The target was a response regulatory domain-containing protein from the Patescibacteria group.

Target sequence: MKVLIIEDDLFFQKFYSTKLTEVGFTADVASDGEQGIAKAREFMPDLIILDIIMPKRDGFGFLEDVAQDEGLKKIPILVFSTLGQEQDVQKALSLGAVGYVNKTFFDFDKLKERIEEAIKAKRP

Starting binder sequence, a nanobody numbered sequentially along its chain: EVQLVESGGGLVQPGRSLTLSCAASGFTVRGKTLGWYRQAPGKQRELVAAIFLRNTMYADSVKGRFTISRDNAKNSIYLQMNSLRPEDTALYYCAISVKRRGEPSYHYWGQGTQVTVSS

Structure prediction before any mutation:
Amino acid sequence: MKVLIIEDDLFFQKFYSTKLTEVGFTADVASDGEQGIAKAREFMPDLIILDIIMPKRDGFGFLEDVAQDEGLKKIPILVFSTLGQEQDVQKALSLGAVGYVNKTFFDFDKLKERIEEAIKAKRP
Amino acid sequence: EVQLVESGGGLVQPGRSLTLSCAASGFTVRGKTLGWYRQAPGKQRELVAAIFLRNTMYADSVKGRFTISRDNAKNSIYLQMNSLRPEDTALYYCAISVKRRGEPSYHYWGQGTQVTVSS
């Protein structure tokens, strides 16, 4: 299973990569929404982990760009962010995210399970 | 003013243990992502361990030997280093990452504390 991590924070990049590799996933990293689009096309992941707060092109911008790309819009996108206001959650979901996780409260030992849930939820 | 102050470094023999401390001021460590980096002479700074709430991560080279922990009451993080090896010799830095809208993530760094593992 291939997972693309779109996250500019070096600690979280390493958290995701380490936890994903431990469970046998292949992971790649992008540092902003622009690089995220390029990497998604190149890597063709089974799921995208997306942060909202990023430089250049933020997570909402990434969601908007993916929604307009016929090749990428089918990839399930699971948002992991410290933004927890209902307004931010609703915006992400309305732009096509399959789920929204507040990473402040998330147990990263459950990351594999959460990814599998998100992929299942995206498939008709 | 954000400050991170490391302590607990020193000269130790191989196989021994040290505990590094990092005292934070100007912000609370609760709910933050914090970690330890190290830089040996002539090498790039590498992430050694990180902690985010109950989630921890370790570099492969230190797994099973090092333990990161956080004490919210003392506003501090720690690195317990067991079974030290000469290749663990480095300047150890405490760091916190900060996210700001419209800007790249930024790390606040301490001054570092030297760990030297030598016979």
């Amino acid at each position: 299973m291939k997972v693309l991590i779109i996250e500019d924070d070096l600690f979280f990049q390493k958290f995701y990569s380490t936890k994903l590799t431990e469970v046998g996933f292949t992971a790649d990293v992008a540092s902003d929404g622009e690089q995220g689009i390029a990497k998604a096309r190149e890597f063709m992941p089974d799921l995208i982990i997306l942060d909202i707060i990023m430089p250049k092109r933020d997570g909402f911008g990434f969601l908007e760009d993916v929604a307009q790309d016929e090749g990428l819009k089918k990839i399930p996108i699971l948002v992991f962010s410290t933004l927890g206001q209902e307004q931010d959650v609703q915006k992400a979901l309305s732009l096509g995210a399959v789920g929204y996780v507040n990473k402040t409260f998330f147990d990263f030992d459950k990351l594999k399970e959460r990814i599998e849930e998100a992929i299942k939820a995206k498939r008709p | 003013e954000v400050q991170l102050v490391e302590s607990g470094g020193g000269l130790v023999q191989p196989g021994r243990s040290l505990t590094l401390s990092c005292a934070a001021s100007g912000f609370t460590v609760r709910g933050k992502t914090l970690g330890w980096y190290r830089q040996a002479p002539g090498k790039q700074r590498e992430l050694v361990a990180a902690i985010f709430l109950r989630n921890t991560m370790y570099a492969d080279s230190v797994k099973g030997r090092f333990t990161i922990s956080r004490d919210n009451a003392k506003n501090s993080i720690y690195l317990q280093m067991n079974s030290l090896r000469p290749e663990d010799t480095a300047l150890y830095y405490c760091a916190i990452s900060v996210k700001r809208r419209g800007e790249p993530s930024y790390h606040y760094w301490g001054q570092g504390t030297q760990v030297t593992v030598s016979s």

All structures and effects on binding were computed, and none was tested experimentally.

## Variant 1: Glu103 to Asp

Binder Glu103 in CDR3, which only grazed target Asp8 and Pro55, was changed to Asp. The variant was expected to bind more weakly than the starting design, which remained the running best. It could not be placed reliably on the target, leaving the cost of the shorter side chain unexplained.

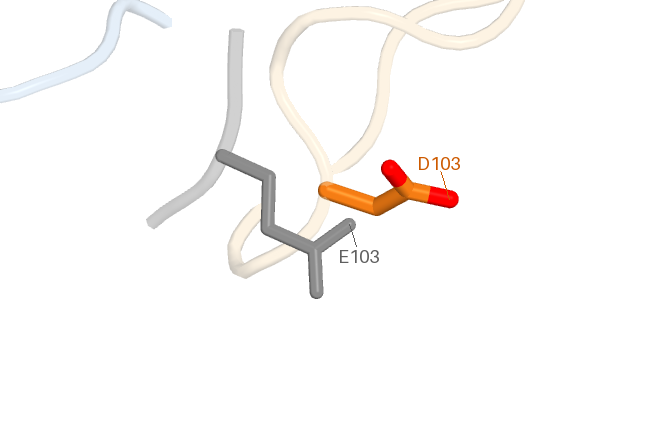
Glu103 to Asp overlaid on the earlier pose, with the old side chain gray and the new one orange; target residues, otherwise blue, are too distant to appear. The close-ups each come from a single predicted structure, whose polar contacts are dashed; the description keeps to bonds found in a majority of the models.

## Variant 2: Ser97 to Arg, Lys99 to Tyr

In CDR3, binder Ser97 had hydrogen-bonded to target Asp9 and rested against Phe11. Binder Lys99 had formed salt bridges with target Glu7, Asp8 and Asp51, while packing against Ile53 and hydrogen-bonding to its backbone. Together, the substitutions were predicted to impair binding severely and were not kept. No reliable pose emerged. Losing the lysine's charge at an acidic cluster was a plausible cause, although the bulky arginine may have contributed.

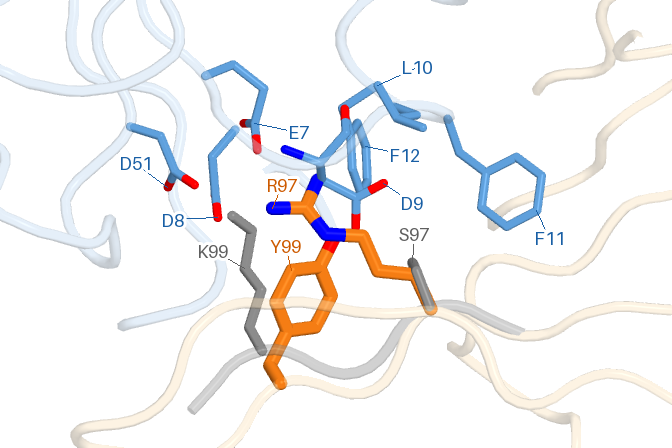
Ser97 to Arg and Lys99 to Tyr overlaid on the earlier pose, near target Glu7, Asp8, Asp9, Phe11 and Asp51.

## Variant 3: Gly35 to Pro

Binder Gly35 in CDR1 had made marginal contact with target Phe11. The computed effect of proline was neutral, and glycine stayed. Binder Pro35 and Phe52 packed against Phe11, and binder Arg101 reached target Leu83 and Asp88. Losses elsewhere, including the contact of binder Tyr37 with Phe11, may have offset these gains.

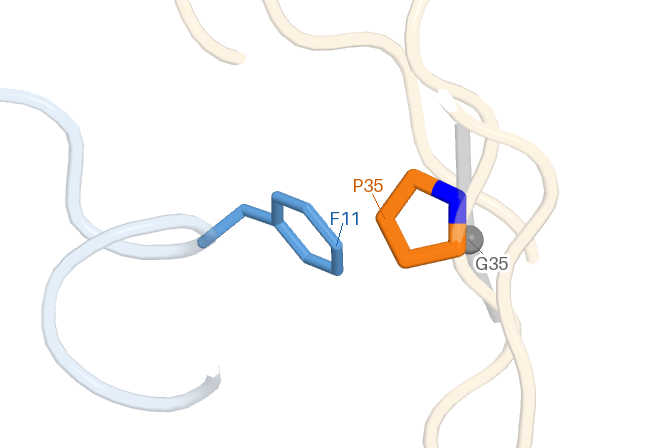
Gly35 to Pro beside target Phe11.

## Variant 4: Gly35 to Met, Asn55 to Trp

Binder Gly35 had skimmed target Phe11, while Asn55 in CDR2 had hydrogen-bonded to the backbone of target Phe106 and Phe108 and packed against the latter. The modelled binder engaged the target about as tightly as the running best, which was retained. Met35 found no stable partner. Trp55 lay against target Phe15, Lys19, Phe108 and Asp109, so broader packing may have compensated for the lost hydrogen bonds.

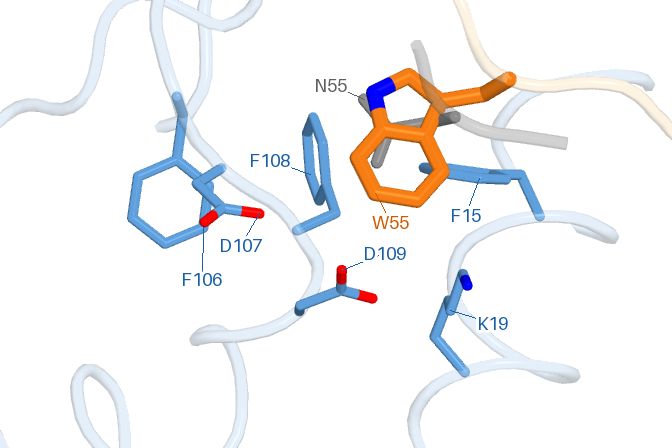
Asn55 to Trp among target Phe15, Lys19, Phe106, Phe108 and Asp109.

## Variant 5: Ala95 to Met, Lys99 to Tyr

In CDR3, binder Ala95 had lightly touched target Phe11, and Lys99 had paired with the target's acidic cluster. Set against the running best, this variant was a far weaker predicted binder and was dropped. Its pose was uncertain. Lys99 to Tyr, shared with variant 2, was the likeliest cause, though it was not tested alone.

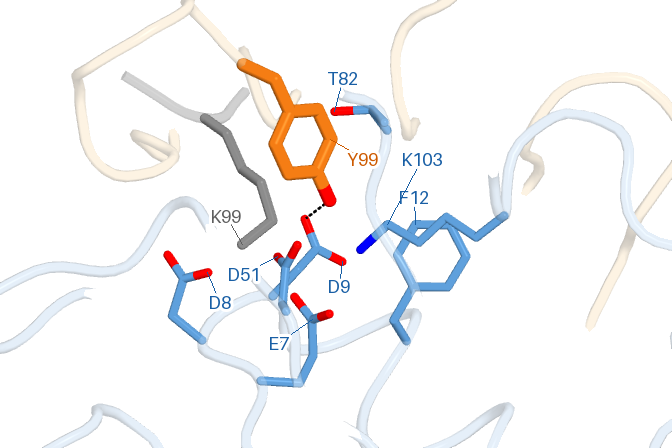
Lys99 to Tyr near target Glu7, Asp8 and Asp51.

## Variant 6: Thr33 to Pro

Binder Thr33 in CDR1 had packed against target Phe11. The proline variant was expected to bind more tightly and became the running best. Pro33 contacted both Phe11 and Phe12 of the target. Its nonpolar ring probably suited these aromatic side chains while restraining the binder's backbone.

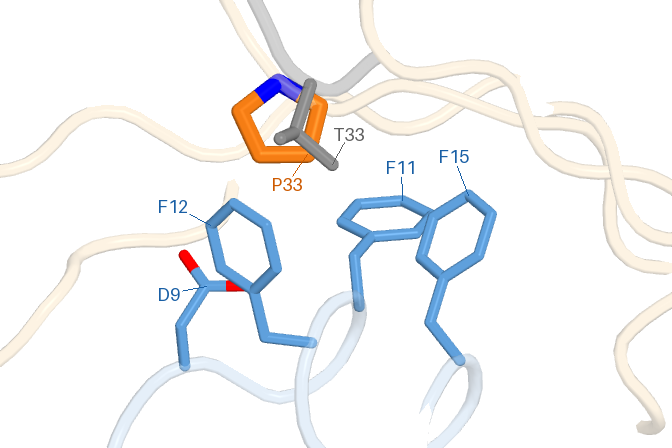
Thr33 to Pro beside target Phe11, Phe12 and Phe15.

## Variant 7: Gly31 to Leu, Leu53 to Gly, Ala95 to Val

Binder Gly31 in CDR1 had lacked a stable contact, Leu53 in CDR2 had rested on target Thr104, and Ala95 had by now settled against target Phe11. The substitutions improved predicted binding, and all were carried forward. Leu31 and Gly53 only brushed Thr104, and Val95 stayed against Phe11. Binder Arg54 gained packing with target Asp107, as did binder Lys99 with target Phe12. The benefit may have been indirect and could not be assigned to one substitution.

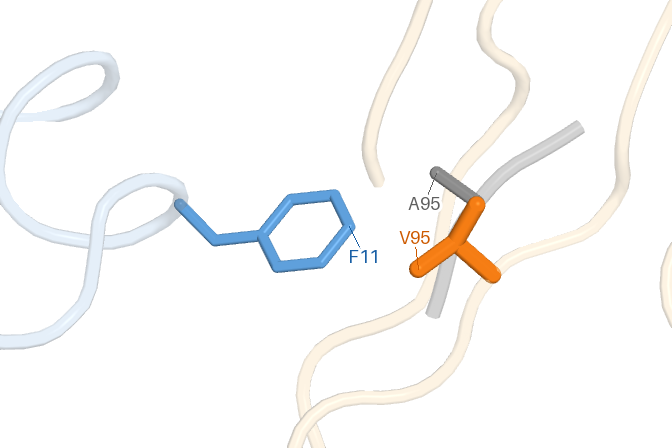
Ala95 to Val beside target Phe11.

## Variant 8: Val95 to Ala, Glu103 to Leu

Binder Val95 had packed against target Phe11, and binder Glu103 had grazed target Pro55. The computed effect was strongly favorable, making this the running best. Ala95 held no steady contact and Leu103 remained peripheral. However, binder Leu31 now lay against target Thr104 and Phe105, and binder Phe52 against Phe11. A smaller residue at position 95 may have let these loops seat better, but its effect was not isolated.

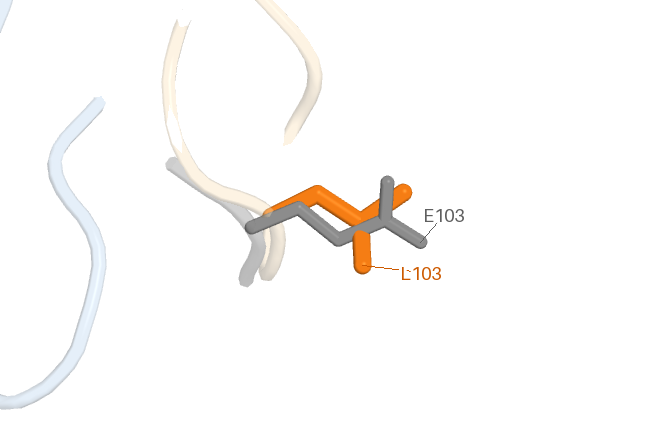
Glu103 to Leu, with no target residue near enough to draw.

## Variant 9: Pro33 to Gly, Leu103 to Tyr

Binder Pro33 had packed against target Phe11 and Phe12, while Leu103 had scarcely reached target Pro55. The binder bearing both substitutions was predicted to engage less tightly and was set aside. Gly33 kept only a faint contact with Phe11, and Tyr103 skimmed target Asp8 and Pro55. Loss of proline's packing and rigidity was the more likely explanation.

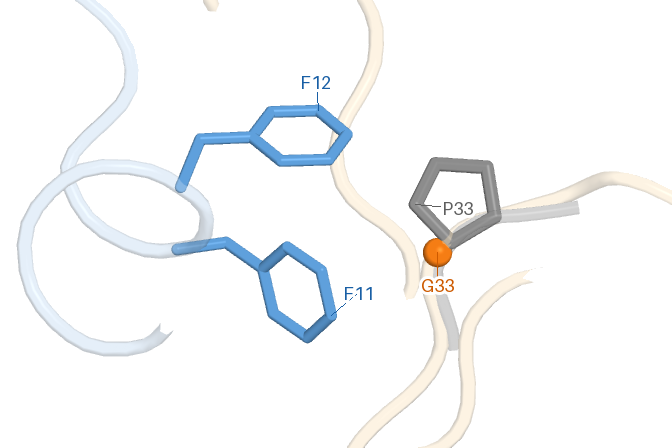
Pro33 to Gly beside target Phe11 and Phe12.

## Variant 10: Leu34 to Met, Val98 to Ile, Leu103 to Glu

Binder Leu34 in CDR1 had grazed target Phe11, Val98 in CDR3 had lacked a stable partner, and Leu103 had brushed target Pro55. The variant was a roughly equivalent binder in the prediction, so the running best stood. The new side chains were just as peripheral as the old. That Glu103 returned without evident cost suggested that Val95 to Ala had mattered more in variant 8.

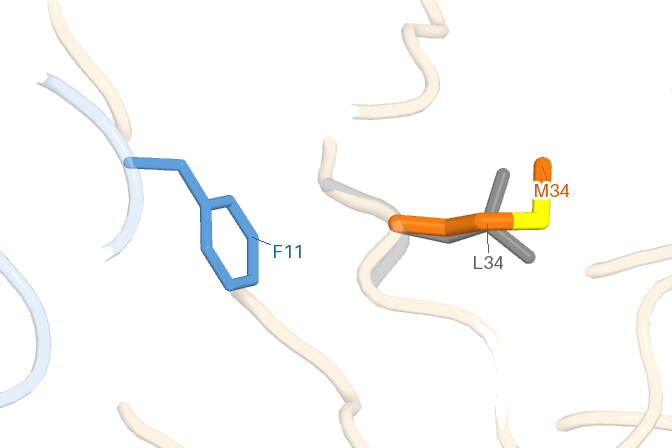
Leu34 to Met beside target Phe11.

## Variant 11: Pro33 to Thr

Binder Pro33, seated on target Phe11 and Phe12, was returned to threonine. The variant was expected to bind far more weakly, and proline was kept. Thr33 still touched both rings, but binder Leu47 and Ala50 lost their packing with target Lys14 and Phe15, respectively, and the backbone of binder Thr56 lost its hydrogen bond to target Lys19. Proline therefore seemed to help by holding the surrounding interface in shape.

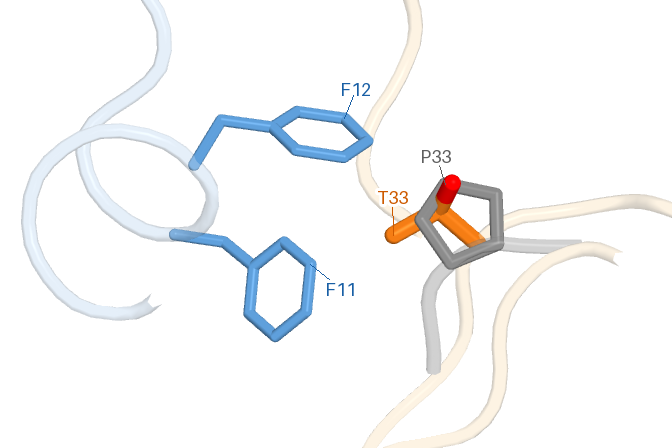
Pro33 to Thr beside target Phe11 and Phe12.

## Variant 12: Met57 to Lys

Binder Met57 in CDR2 had lain against target Phe15 and Thr18. Lysine greatly impaired modelled binding and was not adopted. It kept only the Phe15 contact, and binder Leu47, Ala50 and Thr56 lost the same contacts as in variant 11. A positive charge probably fitted poorly on a largely nonpolar helix surface flanked by target Lys14 and Lys19.

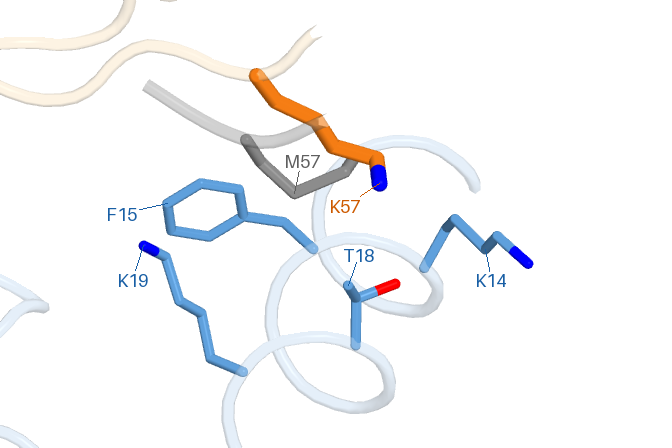
Met57 to Lys among target Lys14, Phe15, Thr18 and Lys19.

## Variant 13: Leu103 to Arg

Binder Leu103 had made only glancing contact with target Pro55. The prediction for arginine was neutral, and leucine remained. Arg103 was equally marginal, consistent with an edge position that tolerated varied chemistry, although the earlier penalty for aspartate stayed unexplained.

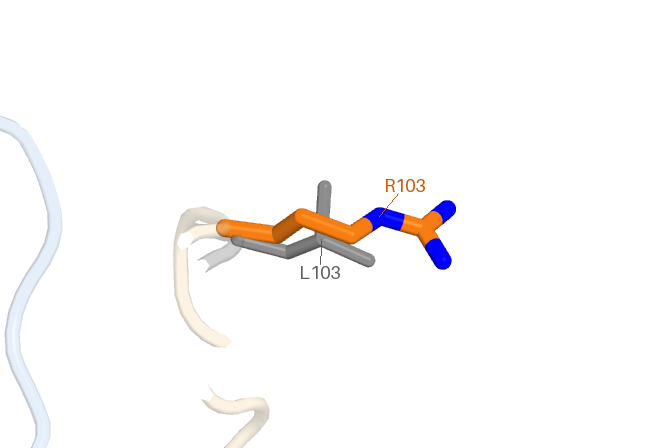
Leu103 to Arg, with no target residue close enough to show.

## Variant 14: Pro33 to Gly, Asn55 to Asp

Binder Pro33 had contacted target Phe11 and Phe12. Binder Asn55 had packed against target Phe15 and Phe108 and hydrogen-bonded to the backbone of Phe106 and Phe108. The variant was computed to engage much less tightly and was discarded. Gly33 hardly reached Phe11. Asp55 kept its Phe108 contacts but lost the others and sat near target Asp107. Charge repulsion probably compounded the loss of proline.

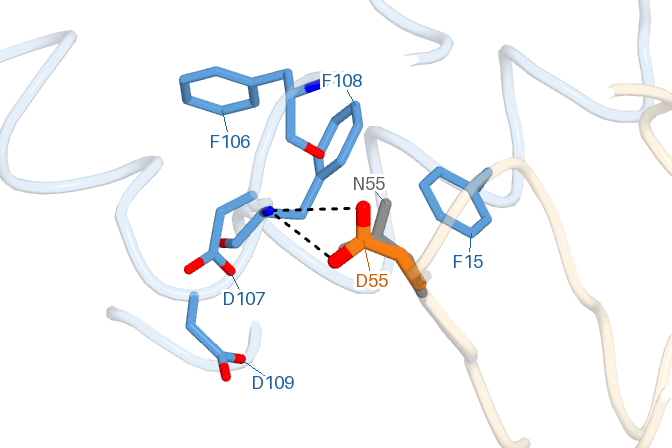
Asn55 to Asp near target Phe15, Phe106, Asp107 and Phe108.

## Variant 15: Leu31 to Gly, Asn55 to Asp

Binder Leu31 had rested on target Thr104 and Phe105, and Asn55 had held target Phe15, Phe106 and Phe108. This variant was a weaker predicted binder than the running best and was not kept. Gly31 merely grazed Thr104, while Asp55 lost the Phe106 hydrogen bond and approached target Asp107 and Asp109. Both substitutions may have contributed: glycine offers no side chain for packing, and aspartate replaces a hydrogen-bond donor with a negative charge beside an acidic loop.

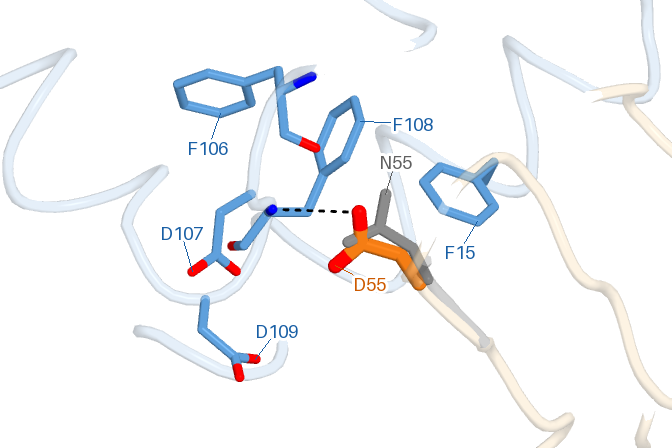
Asn55 to Asp near target Phe106, Asp107, Phe108 and Asp109.

## Variant 16: Gly53 to Tyr, Tyr58 to Asp, Ser105 to Arg

In CDR2, binder Gly53 and Tyr58 had skimmed target Thr104 and Thr18, respectively. Ser105 in CDR3 had hydrogen-bonded to target Asp8 through backbone and side chain and packed against Asp9. Weaker binding was expected, and the running best was unchanged. Tyr53 met target Phe105, and Arg105 formed a salt bridge with Asp8. These gains were perhaps outweighed by losing serine's hydrogen bonds and placing Asp58 near the like-charged target Glu22.

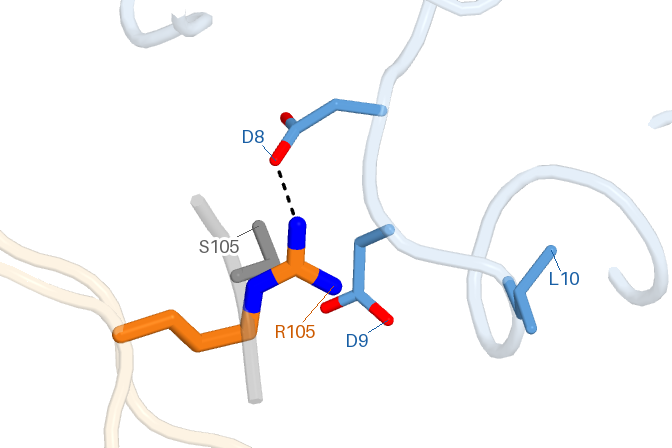
Ser105 to Arg beside target Asp8, Asp9 and Leu10.

## Variant 17: Ser97 to Asn

Binder Ser97 had hydrogen-bonded to target Asp9 and packed against Phe11. Asparagine sharply impaired predicted binding, so serine stayed. Asn97 preserved both interactions and added packing with Asp9, but binder Ala50 lost contact with target Phe15. The contacts did not explain so large a penalty; the site may simply have had little room for a larger residue.

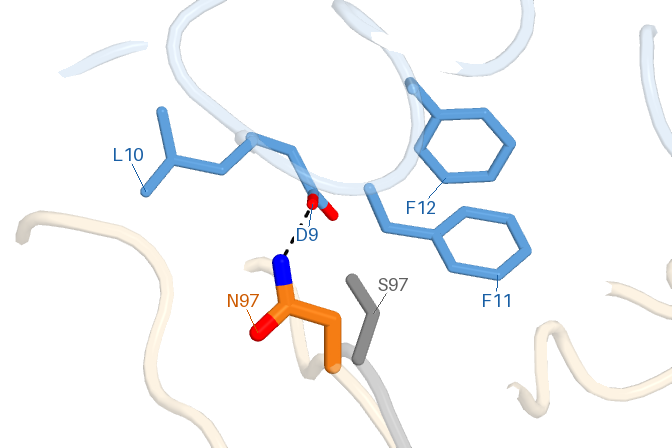
Ser97 to Asn among target Asp9, Leu10, Phe11 and Phe12.

## Variant 18: Pro33 to Met, Arg101 to Asn

Binder Pro33 had sat on target Phe11 and Phe12. Arg101 in CDR3 had packed against target Ile53 and Leu83 and formed a salt bridge with Asp88. The computed effect was unfavorable, and neither substitution was retained. Met33 additionally reached target Phe15, but binder Ala50 lost its contacts with Phe11 and Phe15, and Asn101 only brushed Ile53. Losing either proline's rigidity or arginine's interactions could have been responsible.

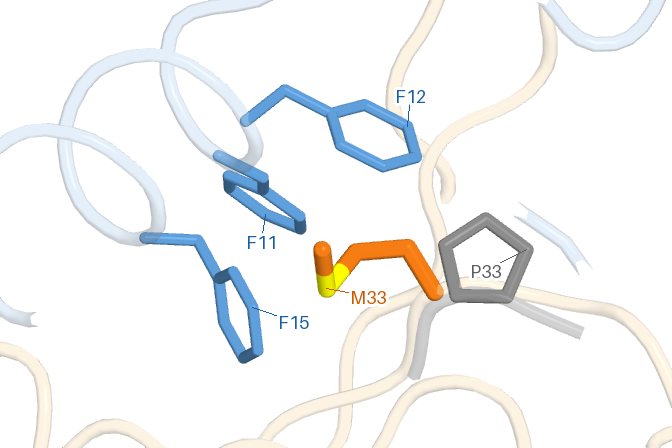
Pro33 to Met beside target Phe11, Phe12 and Phe15.

## Overall best and predicted preferences

Variant 8 was the overall best, with far stronger predicted binding than the start. Its net substitutions were Gly31 to Leu, Thr33 to Pro, Leu53 to Gly and Glu103 to Leu.

Final sequence: EVQLVESGGGLVQPGRSLTLSCAASGFTVRLKPLGWYRQAPGKQRELVAAIFGRNTMYADSVKGRFTISRDNAKNSIYLQMNSLRPEDTALYYCAISVKRRGLPSYHYWGQGTQVTVSS

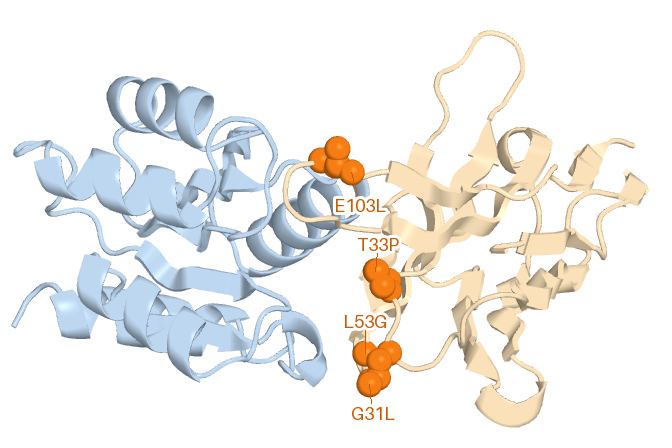
The final complex, with the target pale blue, the binder pale orange and side chains that differ from the start as orange spheres.

The predictions favored nonpolar coverage of the target helix bearing Phe11, Phe12 and Phe15. Single substitutions supported a rigid proline at binder position 33 and a hydrophobic methionine at 57. Binder Ala50 and Phe52 also covered this patch but were never varied.

At the target's acidic sites, the favored binder carried a small hydrogen-bonding Ser97 against Asp9, Lys99 against Glu7, Asp8 and Asp51, Arg101 against Asp88, and Ser105 against Asp8. It also placed a neutral Asn55 on the backbone of target Phe106 and Phe108 and a nonpolar Leu31 on target Thor104 and Phe105, and kept position 95 small. Except for Ser97, these preferences were inferred from combined substitutions.

The predictions argued against replacing binder Pro33 or Lys99, enlarging Ser97, putting lysine at 57, or placing acidic side chains near target Asp107, Asp109 or Glu22. Binder position 103 was more permissive, although aspartate was disfavored there.